Mutating an antibody Fv against a TMhelix containing protein from unclassified Caudoviricetes

The surface covered by this antibody Fv was a patch of strands and connecting loops, with a little helix, on a TMhelix containing protein from unclassified Caudoviricetes. It offered a mix of aromatic side chains, small polar ones and exposed backbone. Every structure and binding outcome here came from a computational prediction, and nothing was measured at the bench.

Target sequence: MVAGHRNMAFMSARSIVDNATSGATHYFSGRYYQVFGRNVYHYCDDWHGWVSSNADDIDKMVKLSDLKESL

Starting Fv: VH: QVQLQQPGAELVKPGASVKLSCKASGYTFTDYIDNWVKQRPGQGLEWIGNVRSDNGYINYNEKFKNKATLTVDTSSSTAYMQLSSLTSDDSAFYYCVRRDPSDNYYWGQGTLVTVSA VL: EIVMTQAAPSVPVTPGESVSISCRSSKSFLDIDGKNKVNWFLQRPGQSPQLLIYRASDRASGVPDRFSGSGSETAFTLRTSRVEAEDVGVYYCMQSVPAPYTFGSGTKLELK

Co-folded model of the target and the binder:
Amino acid sequence: MVAGHRNMAFMSARSIVDNATSGATHYFSGRYYQVFGRNVYHYCDDWHGWVSSNADDIDKMVKLSDLKESL
Amino acid sequence: QVQLQQPGAELVKPGASVKLSCKASGYTFTDYIDNWVKQRPGQGLEWIGNVRSDNGYINYNEKFKNKATLTVDTSSSTAYMQLSSLTSDDSAFYYCVRRDPSDNYYWGQGTLVTVSA
Amino acid sequence: EIVMTQAAPSVPVTPGESVSISCRSSKSFLDIDGKNKVNWFLQRPGQSPQLLIYRASDRASGVPDRFSGSGSETAFTLRTSRVEAEDVGVYYCMQSVPAPYTFGSGTKLELK
């Protein structure tokens, strides 16, 4: 029996910071984000870059600068 | 009334560089993104790239990454694009286009760059 | 890179007609949160482009209500009812979902 996906458990704070895509400012639920005021983009591997994203979840995101400071 | 002021024309020689300016007025938002667009006379529109106002982060169209350099000076509310190693293929209108956070696009009048020996 | 296709290079119209202009993306935006970031611009003769429609269907400030936009996934449409002489020009769609942002080739609306 083969698992259908990678282990989706919590990434550690160090792993999140260390794996951040260049230009990322935030992290939430397996995605890296660029947030600049009301502008929101997420990194999409399938598109090899930053794509437009909804602003509705900004308050749920973790600032990478805060996370890095906590290490 | 957001207004973007660009010089009307630039006449330059092959091999030279030119730095185009775009001065903005009439707005209160600070999280804008400045785009640059090329249009050959009688032709369509081509996106060159954009620059964030907060930190100067640039997205380039790969086609232009060795041709154009984008900057923004927030203290003067002026965006710049430098075009290098000019050839006749660079002769075109160049527009600055400011996008506000609500997805409004404000266009300058464009600068006609003419590359001529 | 996403190709935005405007199949009609020109559309002749009589004043008062309704007209639709089509734009198709080479890849579906369905699974992207910002999937509706398709804009329409009008470039009148001798002028810079101006925004008509943003987010596929929202009219920009000052744009007459005879203009409307619709579409999703790969197919997007600009419609204008009761065409007026001031509506003459070239209409461009643009996607701003992934970089590089791309324009359609333009559709010229011209009076018969």
């Amino acid at each position: 029996m083969v698992a259908g996906h990678r282990n989706m458990a919590f990434m550690s704070a160090r792993s999140i910071v260390d794996n951040a895509t260049s230009g990322a400012t935030h992290y939430f639920s397996g995605r890296y984000y660029q947030v600049f005021g009301r502008n929101v983009y997420h990194y999409c591997d399938d598109w090899h870059g930053w794509v437009s994203s909804n602003a509705d979840d900004i308050d749920k995101m973790v600032k990478l600068s805060d996370l890095k400071e906590s290490l | 009334q957001v207004q973007l002021q660009q010089p009307g024309a630039e006449l330059v020689k092959p091999g030279a560089s030119v730095k185009l300016s775009c001065k903005a007025s009439g707005y209160t938002f600070t999280d804008y993104i400045d785009n640059w667009v090329k249009q050959r006379p009688g032709q369509g529109l081509e996106w060159i790239g954009n620059v964030r106002s907060d930190n100067g982060y640039i997205n380039y169209n790969e086609k232009f990454k060795n041709k154009a350099t984008l900057t923004v000076d927030t203290s003067s509310s002026t965006a710049y694009m430098q075009l290098s190693s000019l050839t006749s293929d660079d002769s075109a209108f160049y527009y600055c286009v400011r996008r506000d956070p609500s997805d409004n696009y404000y266009w300058g009048q464009g600068t006609l760059v003419t590359v001529s020996a | 890179e996403i190709v935005m296709t405007q199949a009609a290079p020109s559309v002749p119209v009589t004043p008062g007609e309704s007209v639709s202009i089509s734009c198709r993306s080479s890849k579906s935006f369905l699974d992207i949160d910002g999937k509706n970031k398709v804009n329409w611009f009008l470039q009148r003769p001798g002028q810079s482009p101006q925004l008509l429609i943003y987010r596929a269907s929202d009219r920009a400030s000052g744009v007459p209500d005879r203009f409307s936009g619709s579409g999703s996934e790969t197919a997007f449409t600009l419609r204008t009812s009761r065409v007026e002489a001031e509506d003459v020009g070239v209409y461009y769609c643009m996607q701003s979902v992934p970089a590089p942002y791309t324009f359609g080739s333009g559709t010229k609306l011209e009076l018969k």

HC and LC mark the antibody's heavy and light chains, and numbering runs sequentially along each chain. Each mutant was built on the best design so far, called the baseline, and compared with it.

Mutant 1. Changing HC arginine 99 to glutamine, in CDR-H3, made predicted binding much stronger. The arginine had hydrogen bonded to target Asn39, whereas the glutamine lay against target Phe36, and the whole pose shifted. HC Arg52 gained a hydrogen bond to the backbone of target Val35, and HC Tyr57 settled against target Ser22 and Gly23. Meanwhile, HC Asp31 left target Phe36 and Gly37 and lost its bond to the Arg38 backbone. A shorter, neutral side chain may have let the heavy chain seat better around the phenyl ring. This became the baseline.

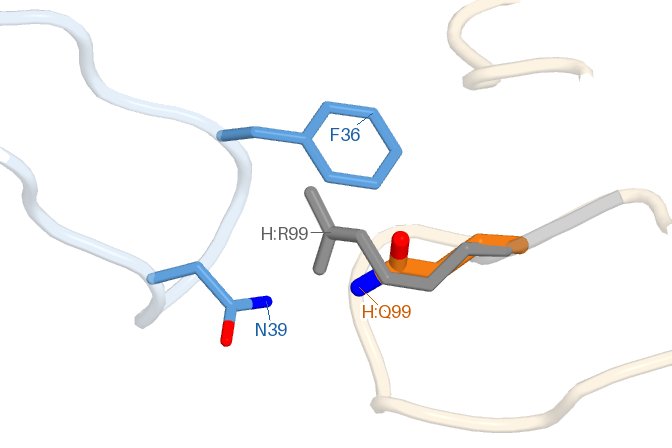
HC arginine 99 to glutamine near target Phe36 and Asn39, with the old binder laid onto the new pose, the old side chain gray, the new one orange and target residues blue. The close-ups each come from a single predicted structure, whose polar contacts are dashed; only those that persist from model to model count as bonds in the text.

Mutant 2. With HC tyrosine 57 changed to histidine, in CDR-H2, the modelled interaction got much weaker. The tyrosine had rested on target Ser22, Gly23 and Gln34. The mutant could not be placed reliably, so its contacts were unknown, but a smaller, more polar ring plausibly covered that patch less well. Tyrosine stayed.

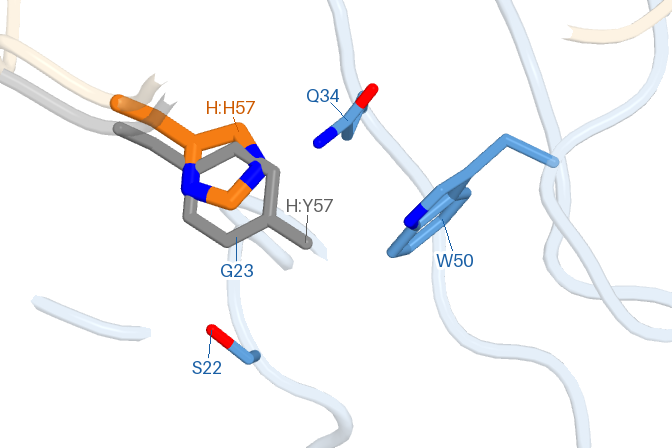
HC tyrosine 57 to histidine, with target Ser22, Gly23, Gln34 and Trp50.

Mutant 3. HC isoleucine 33 to lysine, in CDR-H1, came together with HC glutamine 99 to arginine, and predicted binding was far weaker. Both baseline residues had touched target Phe36, and no dependable pose emerged without them. Long, positively charged side chains may have been poor replacements around that hydrophobic ring, although their separate effects could not be told apart. Neither was kept.

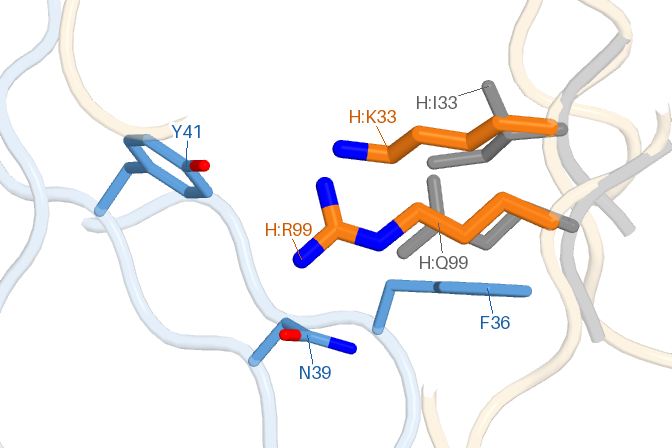
HC isoleucine 33 to lysine and glutamine 99 to arginine, laid onto the earlier design's pose, with target Phe36, Asn39 and Tyr41.

Mutant 4. Mutating HC isoleucine 33 to tyrosine weakened the modelled interaction greatly. Isoleucine had made a nonpolar contact with target Phe36, while the mutant's position on the target was uncertain. Aromatic rings often pair well, but they need room and a suitable angle, which this spot may not have offered. The baseline stood.

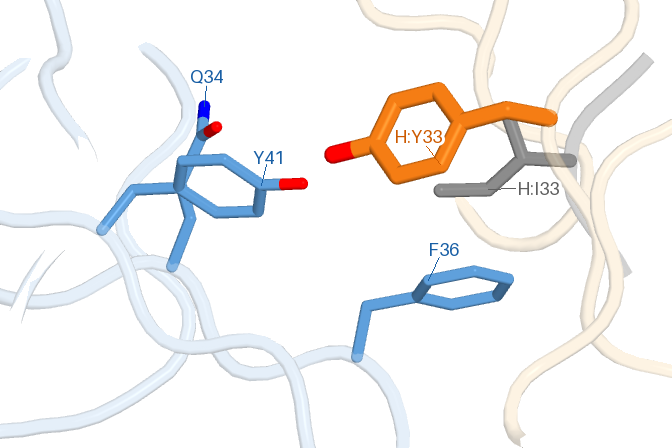
HC isoleucine 33 to tyrosine, with target Gln34, Phe36 and Tyr41.

Mutant 5. Combining HC arginine 52 to asparagine, in CDR-H2, with HC aspartate 103 to arginine, in CDR-H3, left predicted binding much weaker. HC Arg52 had hydrogen bonded to the backbone of target Val35, and HC Asp103 to target Asn39. There was no trustworthy new pose to inspect. Asparagine may have been too short to reach, or replacing aspartate's acceptor oxygens with a bulky positive donor may have been responsible. Both mutations were dropped.

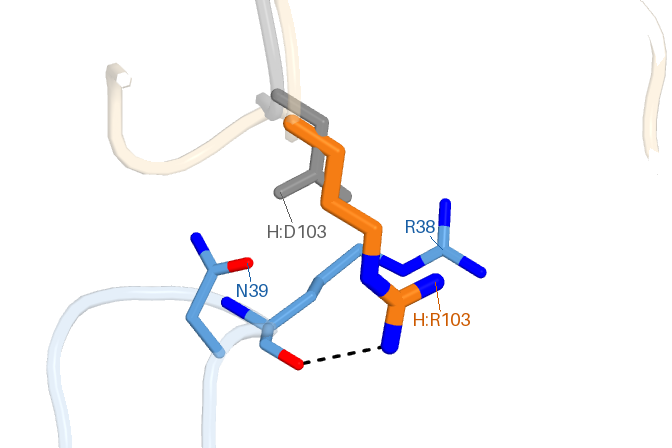
HC aspartate 103 to arginine, with target Arg38 and Asn39.

Mutant 6. LC glycine 34 to asparagine, in CDR-L1, gave a far weaker modelled interaction. The glycine backbone had hydrogen bonded to target Ser52, including directly to its backbone, and the mutant found no convincing placement. Such a close approach may have depended on glycine's lack of a side chain or on its unusual backbone freedom. Glycine was retained.

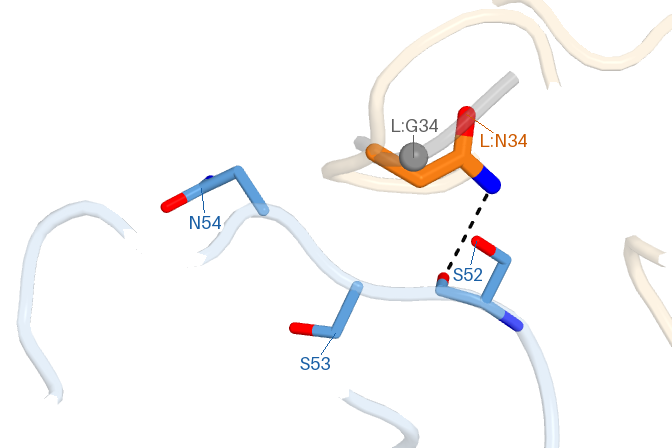
LC glycine 34 to asparagine, with target Ser52, Ser53 and Asn54.

Mutant 7. After HC isoleucine 33 was changed to serine, predicted binding was weaker. Serine still touched target Phe36, HC Arg52 gained contact with that ring, and HC Tyr57 both met and hydrogen bonded to target Trp50. Those additions did not rescue the mutant, perhaps because a small polar side chain buried the ring less effectively than isoleucine, which stayed.

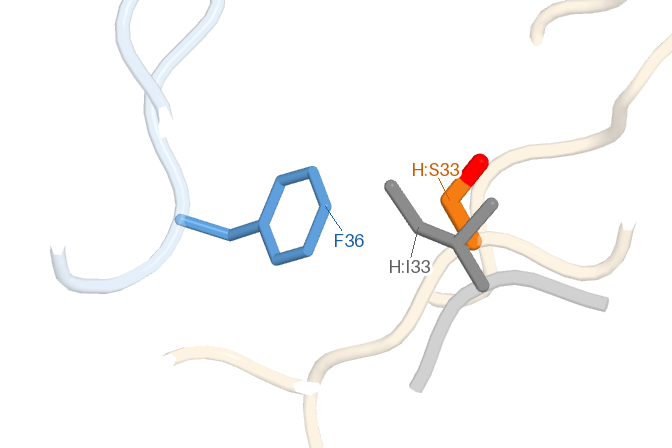
HC isoleucine 33 to serine, with target Phe36.

Mutant 8. Changing LC glycine 34 to leucine made predicted binding much weaker. The complex was too uncertain to show whether the backbone bonds to target Ser52 survived. Since a polar and a nonpolar replacement had both fared badly, the likely problem was having a side chain of that size there at all. The mutation was discarded.

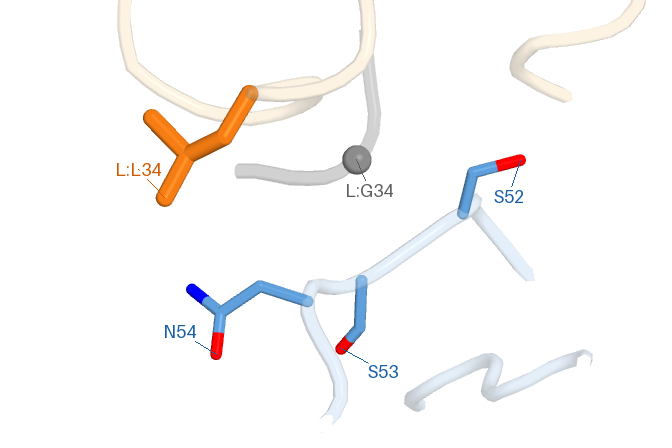
LC glycine 34 to leucine, with target Ser52, Ser53 and Asn54.

Mutant 9. With HC tyrosine 105 changed to phenylalanine, in CDR-H3, the modelled interaction got much weaker. The tyrosine had no consistent target contact and the mutant had no reliable pose, so the contacts did not explain this. The missing hydroxyl might have supported the antibody's own loop structure. Tyrosine remained.

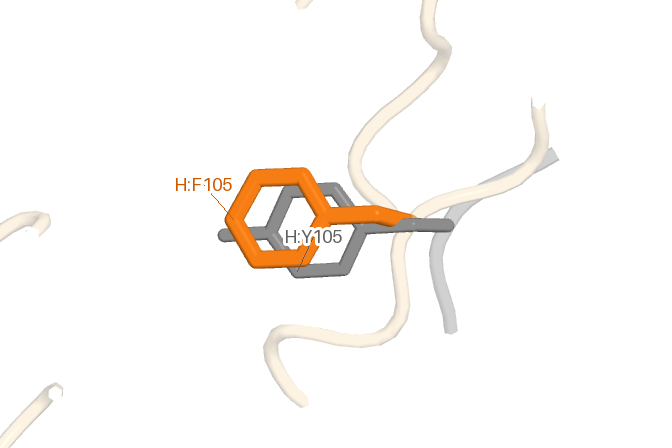
HC tyrosine 105 to phenylalanine, laid onto the earlier design's pose, with no target residue close enough to draw.

Mutant 10. LC serine 96 to alanine, in CDR-L3, weakened predicted binding. Both residues hydrogen bonded to target Tyr41 through their own backbone. Elsewhere, LC Tyr101 gained a hydrogen bond to target Tyr41, and LC Arg55 came near target Arg38. Repulsion between those arginines or loss of the serine hydroxyl could have contributed, but the contacts gave no clear cause. Alanine was not kept.

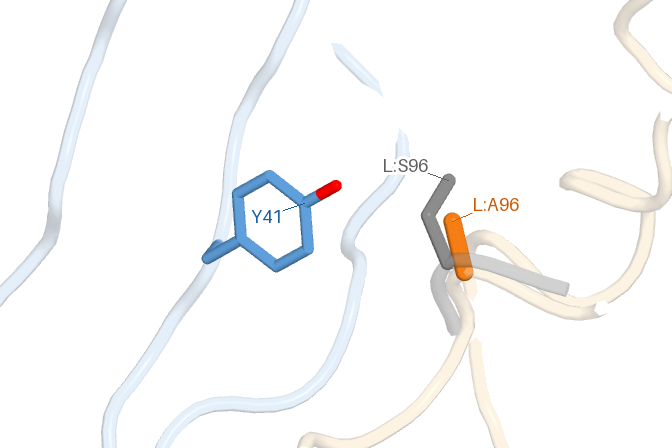
LC serine 96 to alanine, with target Tyr41.

Mutant 11. Mutating LC proline 98 to phenylalanine, in CDR-L3, strengthened the modelled interaction. Proline had touched target Trp47, and the larger ring reached target Val51 as well, probably burying more of this hydrophobic patch. LC Ile32 also gained contact with target Ser52, while LC Lys37 traded its hydrogen bond to target Asn39 for bonds to target Ser52 and the Val40 backbone. This became the baseline.

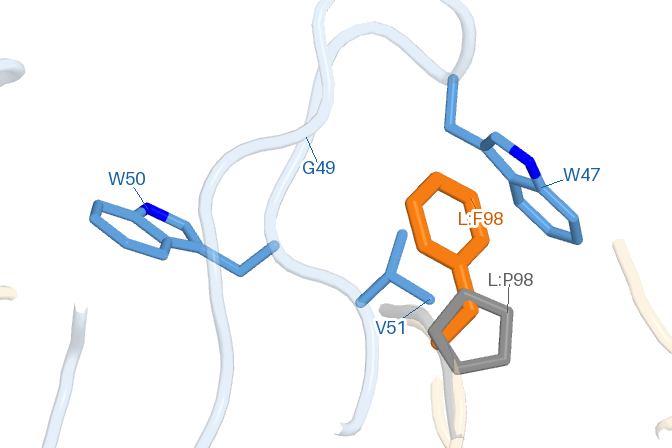
LC proline 98 to phenylalanine, with target Trp47, Gly49, Trp50 and Val51.

Mutant 12. When LC phenylalanine 29 was changed to tyrosine, in CDR-L1, predicted binding was weaker. Neither ring held a persistent contact with the target. LC Tyr101 lost its contact with target Tyr41, but that distant change did not clearly account for the result. Phenylalanine stayed.

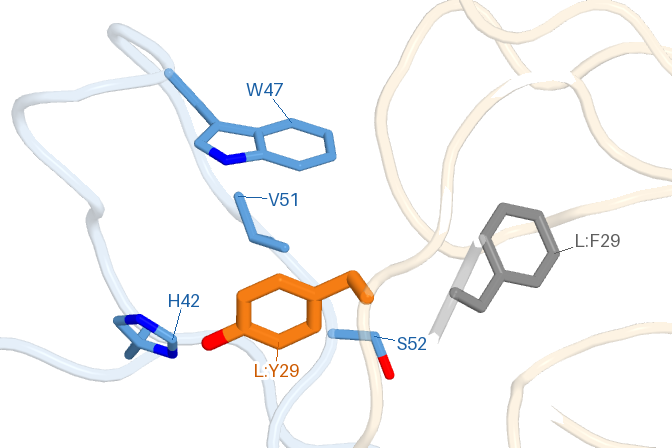
LC phenylalanine 29 to tyrosine, with target His42, Trp47, Val51 and Ser52.

Mutant 13. HC arginine 52 to tryptophan, paired with LC serine 96 to valine, left predicted binding about the same. The tryptophan gave up arginine's hydrogen bond to the target Val35 backbone and instead lay across target Gln34, Val35 and Phe36. LC Val96 kept the backbone bond to target Tyr41. Broader contact may have compensated for the lost bond, or the two mutations may have offset each other. Neither was carried forward.

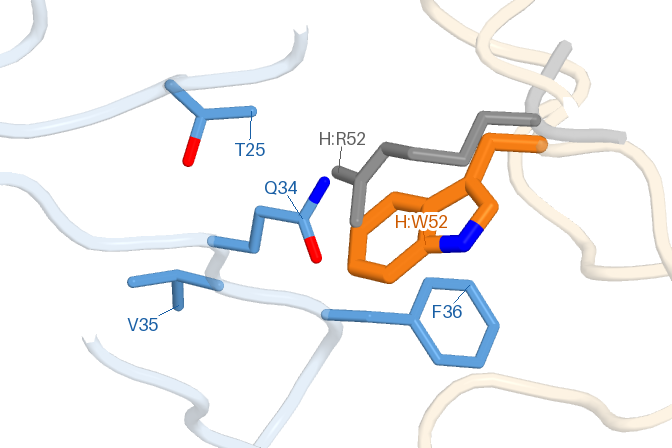
HC arginine 52 to tryptophan, with target Thr25, Gln34, Val35 and Phe36.

Mutant 14. With LC isoleucine 32 changed to leucine, in CDR-L1, the modelled interaction was essentially unchanged. Isoleucine had touched target Val51 and Ser52, whereas leucine touched target Trp47 and Val51. That looked like an even trade between hydrophobic side chains of equal size and different branching. The baseline stood.

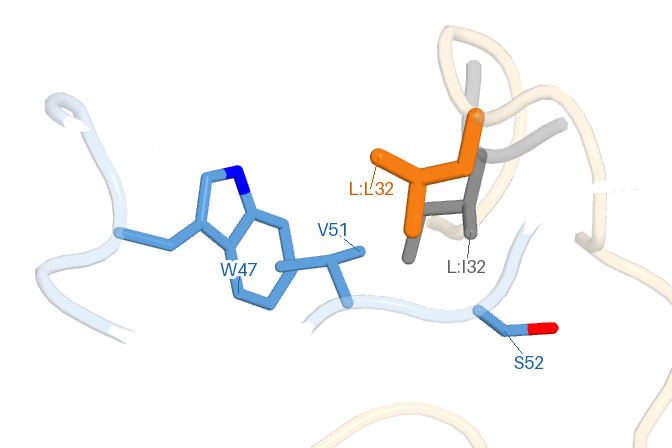
LC isoleucine 32 to leucine, with target Trp47, Val51 and Ser52.

Mutant 15. Combining LC isoleucine 32 to leucine with LC serine 96 to histidine made predicted binding stronger. Leucine again exchanged target Ser52 for Trp47 while staying on Val51. Histidine kept the backbone hydrogen bond to target Tyr41 and added a side-chain bond to it, although LC Tyr101 lost contact with that residue. Because leucine alone had made little difference, histidine's longer polar reach was the likelier source of the gain, though it was never tested without leucine. Both mutations were kept.

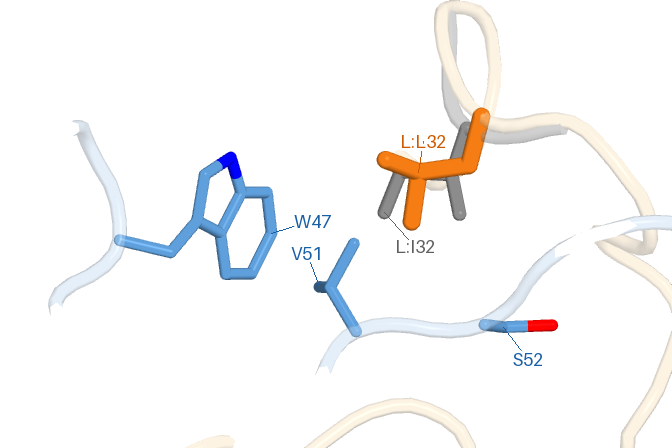
LC isoleucine 32 to leucine in the double mutant, with target Trp47, Val51 and Ser52.

The best design overall was mutant 15, which carried HC Gln99 together with LC Leu32, His96 and Phe98. Its predicted binding was much stronger than that of the starting Fv, and its interface was modelled with confidence.

Final Fv: VH: QVQLQQPGAELVKPGASVKLSCKASGYTFTDYIDNWVKQRPGQGLEWIGNVRSDNGYINYNEKFKNKATLTVDTSSSTAYMQLSSLTSDDSAFYYCVRQDPSDNYYWGQGTLVTVSA VL: EIVMTQAAPSVPVTPGESVSISCRSSKSFLDLDGKNKVNWFLQRPGQSPQLLIYRASDRASGVPDRFSGSGSETAFTLRTSRVEAEDVGVYYCMQHVFAPYTFGSGTKLELK

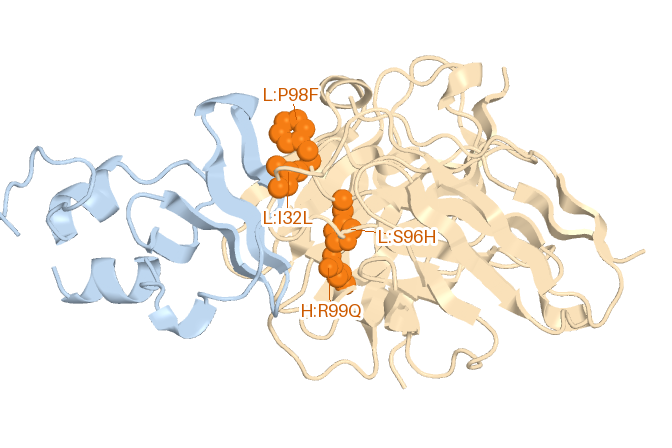
The whole final complex, with the target pale blue, the binder pale orange and the side chains that differ from the start as orange spheres.

On the heavy chain, the predictions favored neutral, medium-sized side chains around target Phe36, namely HC Ile33 and Gln99. They also favored tyrosine at HC 57, against target Ser22, Gly23 and Gln34. HC Arg52 and Asp103 supplied hydrogen bonds to the target's Val35 backbone and Asn39, though tryptophan at HC 52 was tolerated in one pairing.

On the light chain, the predictions favored hydrophobic cover for target Trp47 and Val51, with an aromatic ring at LC 98 and a branched aliphatic residue at LC 32. Alongside LC Leu32, histidine at LC 96 suited target Tyr41, while glycine at LC 34 let the backbone bond to target Ser52.

The changes they argued against were a larger residue at LC 34, a bulky or polar one at HC 33, arginine at HC 99, histidine at HC 57 and alanine at LC 96. Even removing a hydroxyl at HC 105 or adding one at LC 29 weakened predicted binding, so lacking a consistent target contact did not make a position safe to mutate.